Mutating a nanobody against a bacterial DUF3764 domain-containing protein

Target sequence: MTETTVLDFRLSNSFEEYRDHMNAPEQQAMFAQMGVSTFYIGVCKDDPTRATVMFQGPENVLHDVFINPETKPVVEASGHVYDGTVITRWLA

Starting nanobody, numbered sequentially along the chain: EVQLVESGGGVVQPGGSLRLSCVASRIDFSKSAMAWYRQTPGNQRDWLATIFVDGRTLYADSVKGRFTVSRDNAKNTVYLQMNSLRPEDTALYYCRDARTGYWGQGTLVTVSS

The predicted pose of the binder on its target:
């Protein structure tokens, strides 16, 4: 079962820096090892400190890793402010 | 099709140790992060640990410091070393190929005095 995970979060860096980090080969290789791909990365038009990313992958794989507190430093290296992230999960 | 076979489960007293193994076939093991989960009756499977191809690891708080995940890429095998076992660790333990989402059949661990 394929799962879409949507994260809505604050940025501590510019959106361009976040986007470049997410598109970096090392980051994409980590996602690929988890069967996860990004299919949307965007910044809020009315608030440039707010962003959304959408992932597709195997059920529970991204979510289980993301919610572990050990992931916070890894996530925040991208400029994604971990605390306050809103997570929604969708099945097709 | 992916096949994951867990082994090493058994009965152990509290404070004891067990080492679980998971042998993978028909996957490109060199491209997959591998994960361990466990399940108690009536509950969803709980994630425990993930190990990436380069050996980086992530652990759930409930097992950090007691469980160690490792991998041997030459043998297509991932391991879970479980120390300081407690009765609440009693569960069916599953290996999962994170890249494909496929599950093993599970190996039972029982911790009882």
């Amino acid at each position: 079962m394929t799962e879409t995970t949507v994260l809505d979060f604050r940025l501590s860096n510019s959106f361009e820096e976040y986007r470049d980090h997410m598109n970096a080969p090392e980051q994409q290789a980590m996602f690929a090892q988890m069967g996860v791909s990004t299919f949307y990365i965007g910044v809020c038009k009315d608030d440039p400190t707010r962003a959304t990313v959408m992932f597709q992958g195997p059920e529970n794989v991204l979510h289980d890793v993301f919610i572990n507190p050990e992931t916070k430093p890894v996530v925040e290296a991208s400029g994604h402010v971990y605390d306050g992230t809103v997570i929604t999960r969708w099945l097709a | 099709e992916v096949q994951l076979v867990e082994s090493g489960g058994g009965v152990v007293q509290p404070g004891g140790s067990l080492r679980l193994s998971c042998v993978a076939s028909r996957i490109d093991f060199s491209k997959s992060a591998m994960a361990w989960y466990r399940q108690t009756p009536g509950n969803q499977r709980d994630w425990l640990a993930t190990i990436f191809v380069d050996g980086r690891t992530l652990y759930a708080d409930s097992v950090k410091g007691r469980f160690t995940v490792s991998r041997d890429n030459a043998k297509n095998t991932v391991y879970l070393q479980m120390n300081s076992l407690r009765p609440e660790d009693t569960a069916l333990y599953y290996c999962r190929d994170a890249r494909t989402g496929y599950w093993g059949q599970g190996t039972l661990v029982t911790v009882s005095s």

Every structure and binding outcome here is computed; none comes from a measurement.

1. What does K31L+Y59H do to the starting nanobody? Prediction: a gain, and both mutations are kept. In CDR2, Tyr59 makes a backbone hydrogen bond with target Asn68, while His59 makes them with both Asn68 and Glu70. CDR1 position 31 only grazes target Ala32 and Gln33, whether lysine or leucine. The added bond may help, but the two mutations cannot be credited separately.

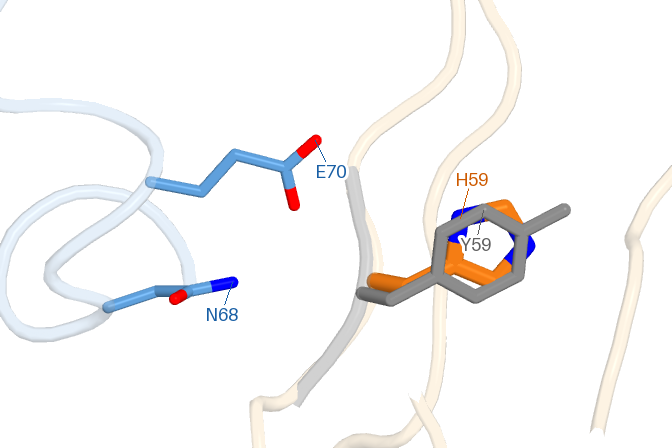
Y59H beside target Asn68 and Glu70, with the old side chain gray, the new one orange and target residues blue. Only one of the repeated predictions is pictured each time, with dashes for its possible hydrogen bonds; only those that persist from model to model count as bonds in the text.

2. How does F52V+A98Y fare against the best design so far? Prediction: a large loss, with no reliable binding pose. Beforehand, CDR2 Phe52 rests against target Met30, Gln33 and Met34, while CDR3 Ala98 makes only glancing contact. Valine may be too short to cover the two nonpolar methionines.

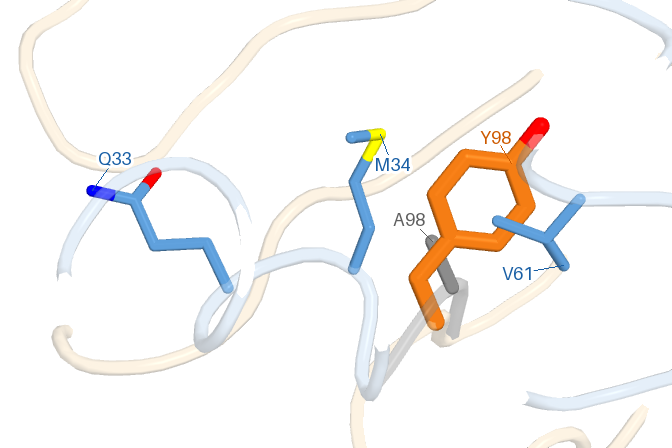
A98Y laid onto the earlier pose, near target Gln33, Met34 and Val61.

3. What about F52W+A98Y? Prediction: essentially no change, so the mutant is not adopted. Trp52 retains the contacts of Phe52 and adds target Val65, and Tyr98 settles against target Met34 and Val61. However, binder Leu58 loses target Thr71, and binder Asp61 nears the similarly negative target Glu70. These costs may cancel the extra packing.

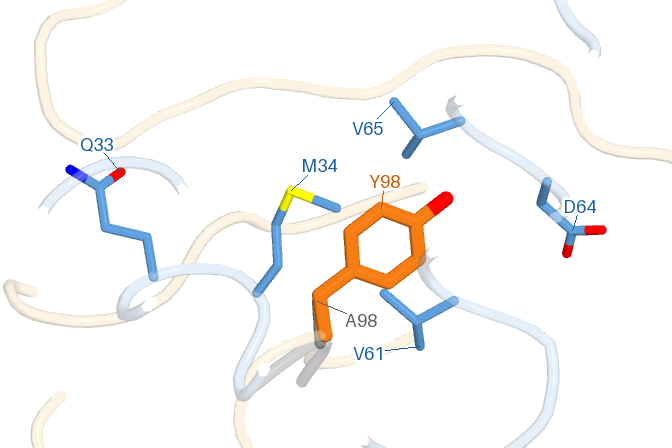
A98Y among target Gln33, Met34, Val61, Asp64 and Val65.

4. What follows from R56I+R99S? Prediction: a large loss. Binder Arg56 had leaned on target Met30, and Arg99 on Gln33 and Gly35, with a hydrogen bond between the Arg99 and Gln33 backbones. Serine could make that bond but offers less surface for packing. The mutant cannot be placed with confidence, so the cause stays open.

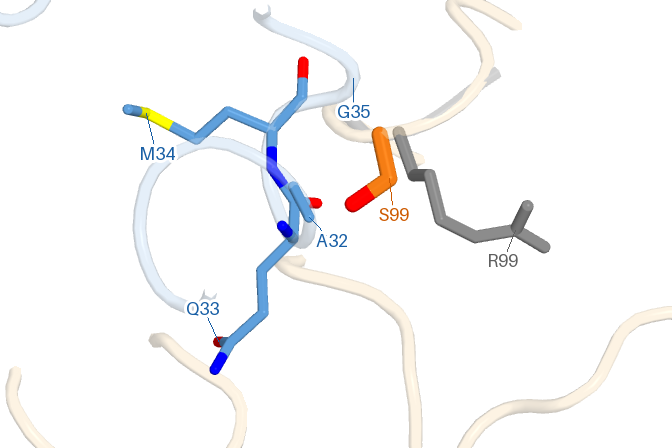
R99S superimposed on the earlier pose, beside target Ala32, Gln33, Met34 and Gly35.

5. How does the CDR2 pair F52Y+H59N compare? Prediction: the loss is large, and no dependable complex emerges. Tyrosine adds a polar hydroxyl to the ring facing target Met30 and Met34, which may be costly to bury. Asparagine might also disturb the backbone bonds from position 59 to target Asn68 and Glu70.

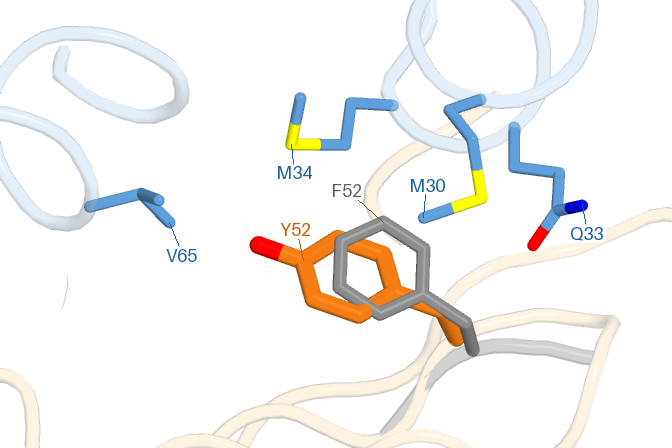
F52Y laid onto the earlier pose, with target Met30, Gln33, Met34 and Val65.

6. What happens with T50D+R56K? Prediction: a large loss, leaving the pose uncertain. CDR2 Thr50 had brushed target Val65, so aspartate may bring a charge too near a nonpolar surface. Lysine preserves the charge of Arg56, which lay against target Met30, but it could still share the blame.

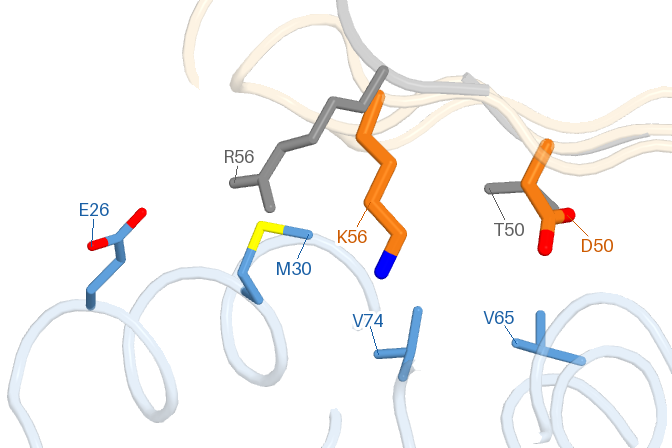
T50D+R56K overlaid on the earlier pose, near target Glu26, Met30, Val65 and Val74.

7. What is the effect of A33L+T50F? Prediction: a large loss, without a trustworthy pose. CDR1 Ala33 had nestled against target Gln33, their backbones hydrogen-bonded, while binder Thr50 just reached target Val65. Both replacements add bulk, which could keep those backbones from approaching each other.

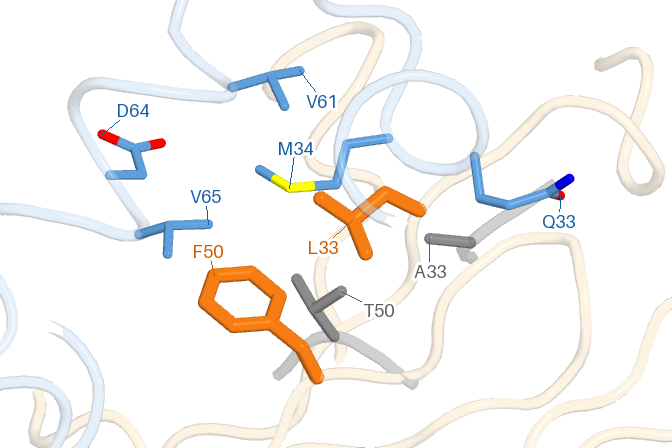
A33L+T50F with target Gln33, Met34, Val61, Asp64 and Val65.

8. Where does F52S+R96Y lead? Prediction: to a large loss and an unresolved binding mode. Serine removes the ring that covered target Met30, Gln33 and Met34. Tyrosine replaces the flexible CDR3 arginine that hydrogen-bonded to the backbone of target Glu59. Either could account for the result.

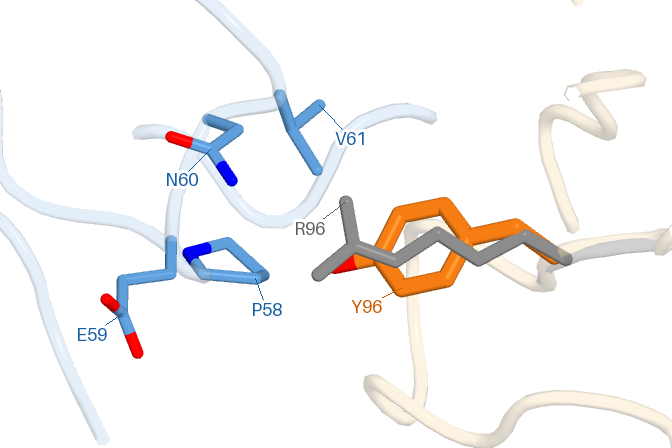
R96Y laid onto the earlier pose, beside target Pro58, Glu59, Asn60 and Val61.

9. What do two added negative charges, L31E+T100E, do? Prediction: they bring a large loss. Both sites remain peripheral, binder position 31 skimming target Ala32 and Gln33, and position 100 skimming Pro58. Yet neighboring Arg99 in CDR3 loses its backbone bond to target Gln33. This suggests that mutations at the rim can unsettle a contacting loop.

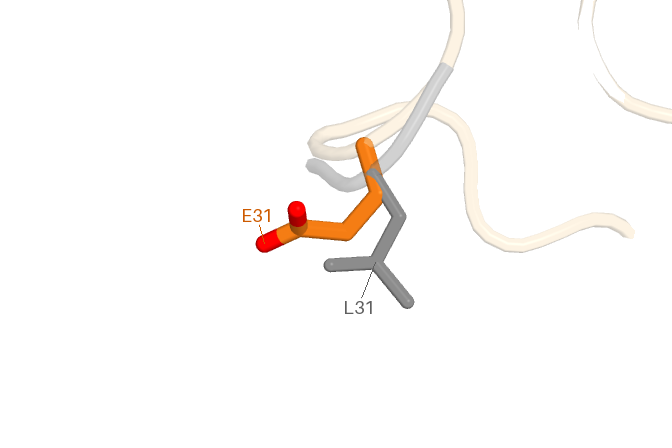
L31E, with no target residue near enough to be drawn.

10. How does R56N do on its own? Prediction: a gain, making this the best design so far. Arg56 had pressed against target Met30, whereas Asn56 has no persistent partner on the target. The arginine contact therefore seems dispensable, though the contacts do not explain the improvement.

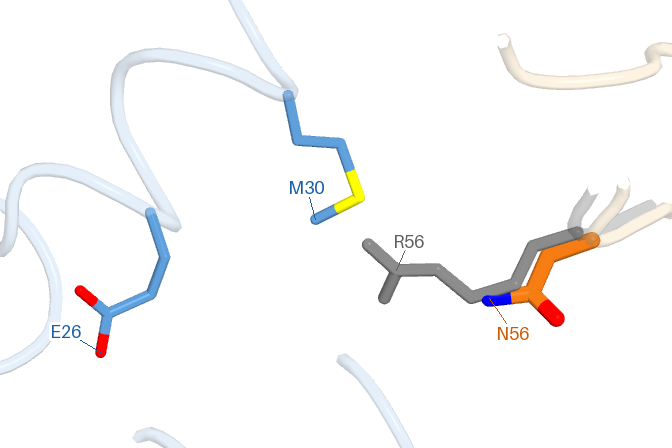
R56N near target Glu26 and Met30.

11. What comes of S32V+T57I? Prediction: a large loss, with no convincing placement on the target. CDR1 Ser32 had only light contact with target Gln33, as did CDR2 Thr57 with target Glu70. Both mutations exchange a hydroxyl for nonpolar bulk and might alter loop shape, but such faint contacts offer no clear explanation.

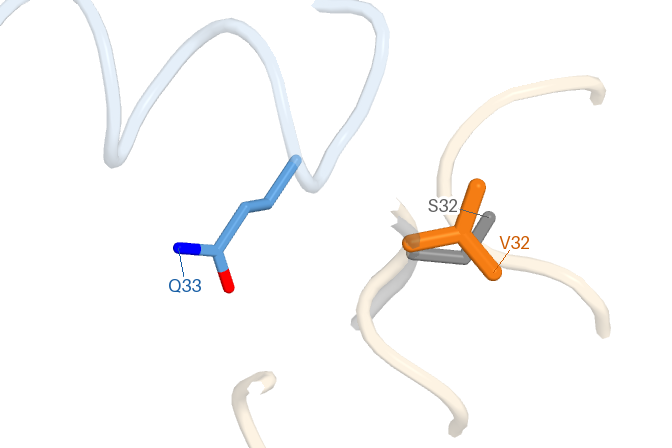
S32V beside target Gln33.

12. How does H59Y+A98L perform? Prediction: a loss. Leu98 packs against target Val61, which alanine only grazed. Returning to Tyr59, however, keeps the backbone bond to target Asn68 while giving up the one to Glu70, and framework Tyr37 stops packing against target Asp64. The new nonpolar contact apparently does not compensate.

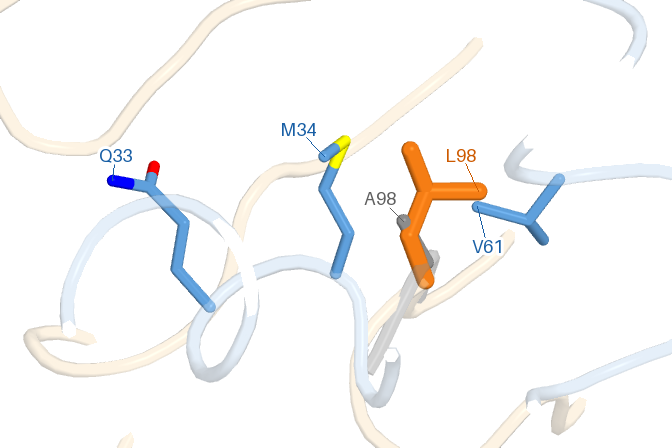
A98L with target Gln33, Met34 and Val61.

13. What does L58G+T100R change? Prediction: the mutant suffers a large loss and has no reliable pose. CDR2 Leu58 had lain across target Val65, Glu70 and Thr71; glycine removes that side chain and may loosen the backbone. Arg100 adds size and charge where threonine skimmed target Pro58, and could also contribute.

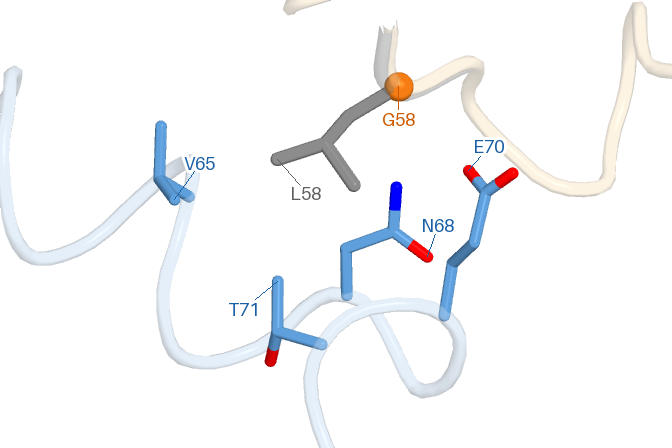
L58G superimposed on the earlier pose, with target Val65, Asn68, Glu70 and Thr71.

14. What about two new aromatic rings, N56W+A98Y? Prediction: a gain, and both carry forward. Trp56 reaches target Val74, where asparagine had no lasting contact, and Tyr98 replaces the light touch of alanine with packing against target Met34, Val61 and Val65. Binder Phe52 also picks up Val65, although Arg99 no longer packs against target Gln33. Broader coverage of nonpolar helix surfaces plausibly explains the gain, which belongs to the pair.

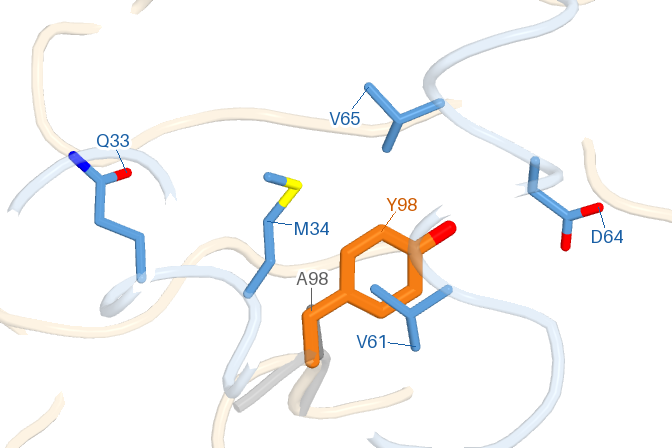
A98Y beside target Gln33, Met34, Val61, Asp64 and Val65.

15. How does L31R+L58V compare with the best design so far? Prediction: it shows a loss. Binder position 31 still hardly meets target Ala32 and Gln33. Val58 contacts target Asn68 in place of the Glu70 and Thr71 that leucine reached. The shorter side chain may fit less well, although the added charge at 31 could matter too.

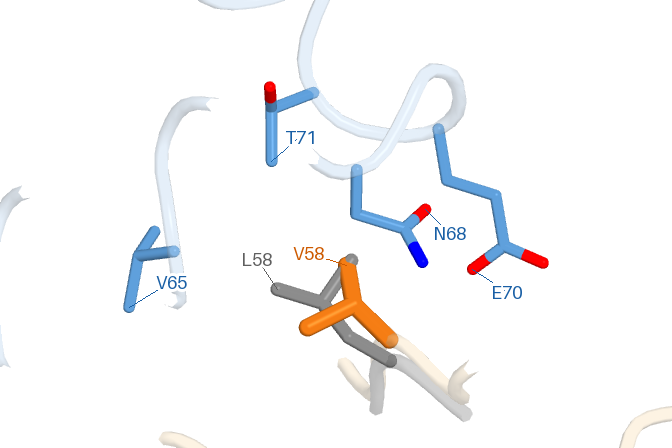
L58V among target Val65, Asn68, Glu70 and Thr71.

16. What results from F52W+R96F? Prediction: a large loss, with the pose in doubt. Phenylalanine lacks the side-chain donors that let Arg96 hydrogen-bond to the backbone of target Glu59. Tryptophan enlarges the ring facing target Met30, Gln33, Met34 and Val65. Since mutant 3 tolerates Trp52, suspicion falls on R96F, though Trp52 might fit differently now that Trp56 is present.

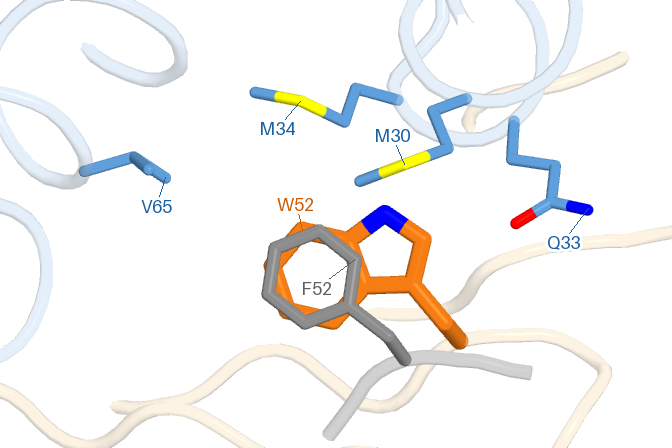
F52W with target Met30, Gln33, Met34 and Val65.

17. How does W56F+Y98L fare? Prediction: a large loss. Phe56 still meets target Val74, and Leu98 keeps Met34 and Val61, but neither Leu98 nor binder Phe52 now packs against target Val65. Framework Lys64 gains packing with target Glu70. The smaller side chains may cover the nonpolar surface less completely, particularly around Val65.

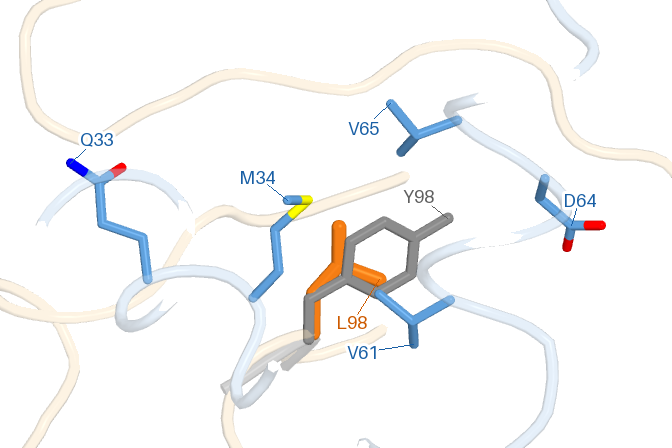
Y98L near target Gln33, Met34, Val61, Asp64 and Val65.

The best design overall is mutant 14, which carries K31L+R56W+Y59H+A98Y relative to the start. It shows a large predicted gain over the starting nanobody, and its interface is modelled with confidence.

Final sequence: EVQLVESGGGVVQPGGSLRLSCVASRIDFSLSAMAWYRQTPGNQRDWLATIFVDGWTLHADSVKGRFTVSRDNAKNTVYLQMNSLRPEDTALYYCRDYRTGYWGQGTLVTVSS

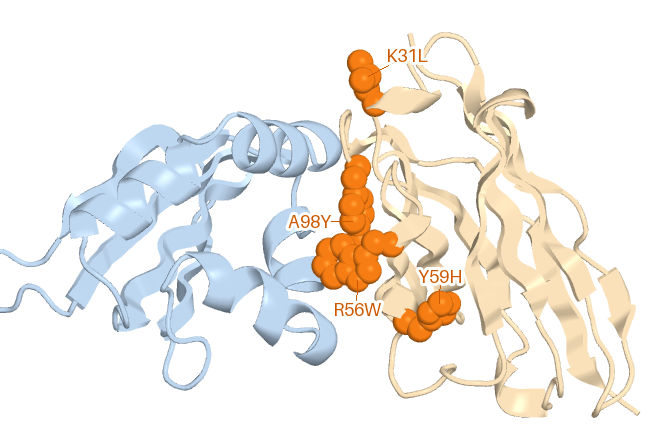
The whole final complex, with the target pale blue, the binder pale orange and side chains that differ from the start as orange spheres.

For this target, the predictions favor aromatic side chains over its methionines and valines: binder Phe52 against Met30, Met34 and Val65, Tyr98 against Met34, Val61 and Val65, and Trp56 against Val74. Beside them, they favor leucine at binder position 58, reaching target Glu70 and Thr71.

They also favor keeping the polar contacts. Binder Ala33, Val53 and Arg99 make backbone hydrogen bonds with target Gln33, His59 does so with Asn68 and Glu70, and Arg96 bonds to the Glu59 backbone. From the framework, Tyr37 hydrogen-bonds to target Asp64, Trp47 rests on Asp64 and Asn68, and Lys64 forms a salt bridge with Glu70.

The predictions argue against small side chains or tyrosine at binder position 52, shortening Leu58, leucine at 98, aromatic replacements for Arg96, bulk at 33 and 50, and charge at 50 or 100. Each of these warnings comes from paired mutations, so the responsibility of any single position remains an inference.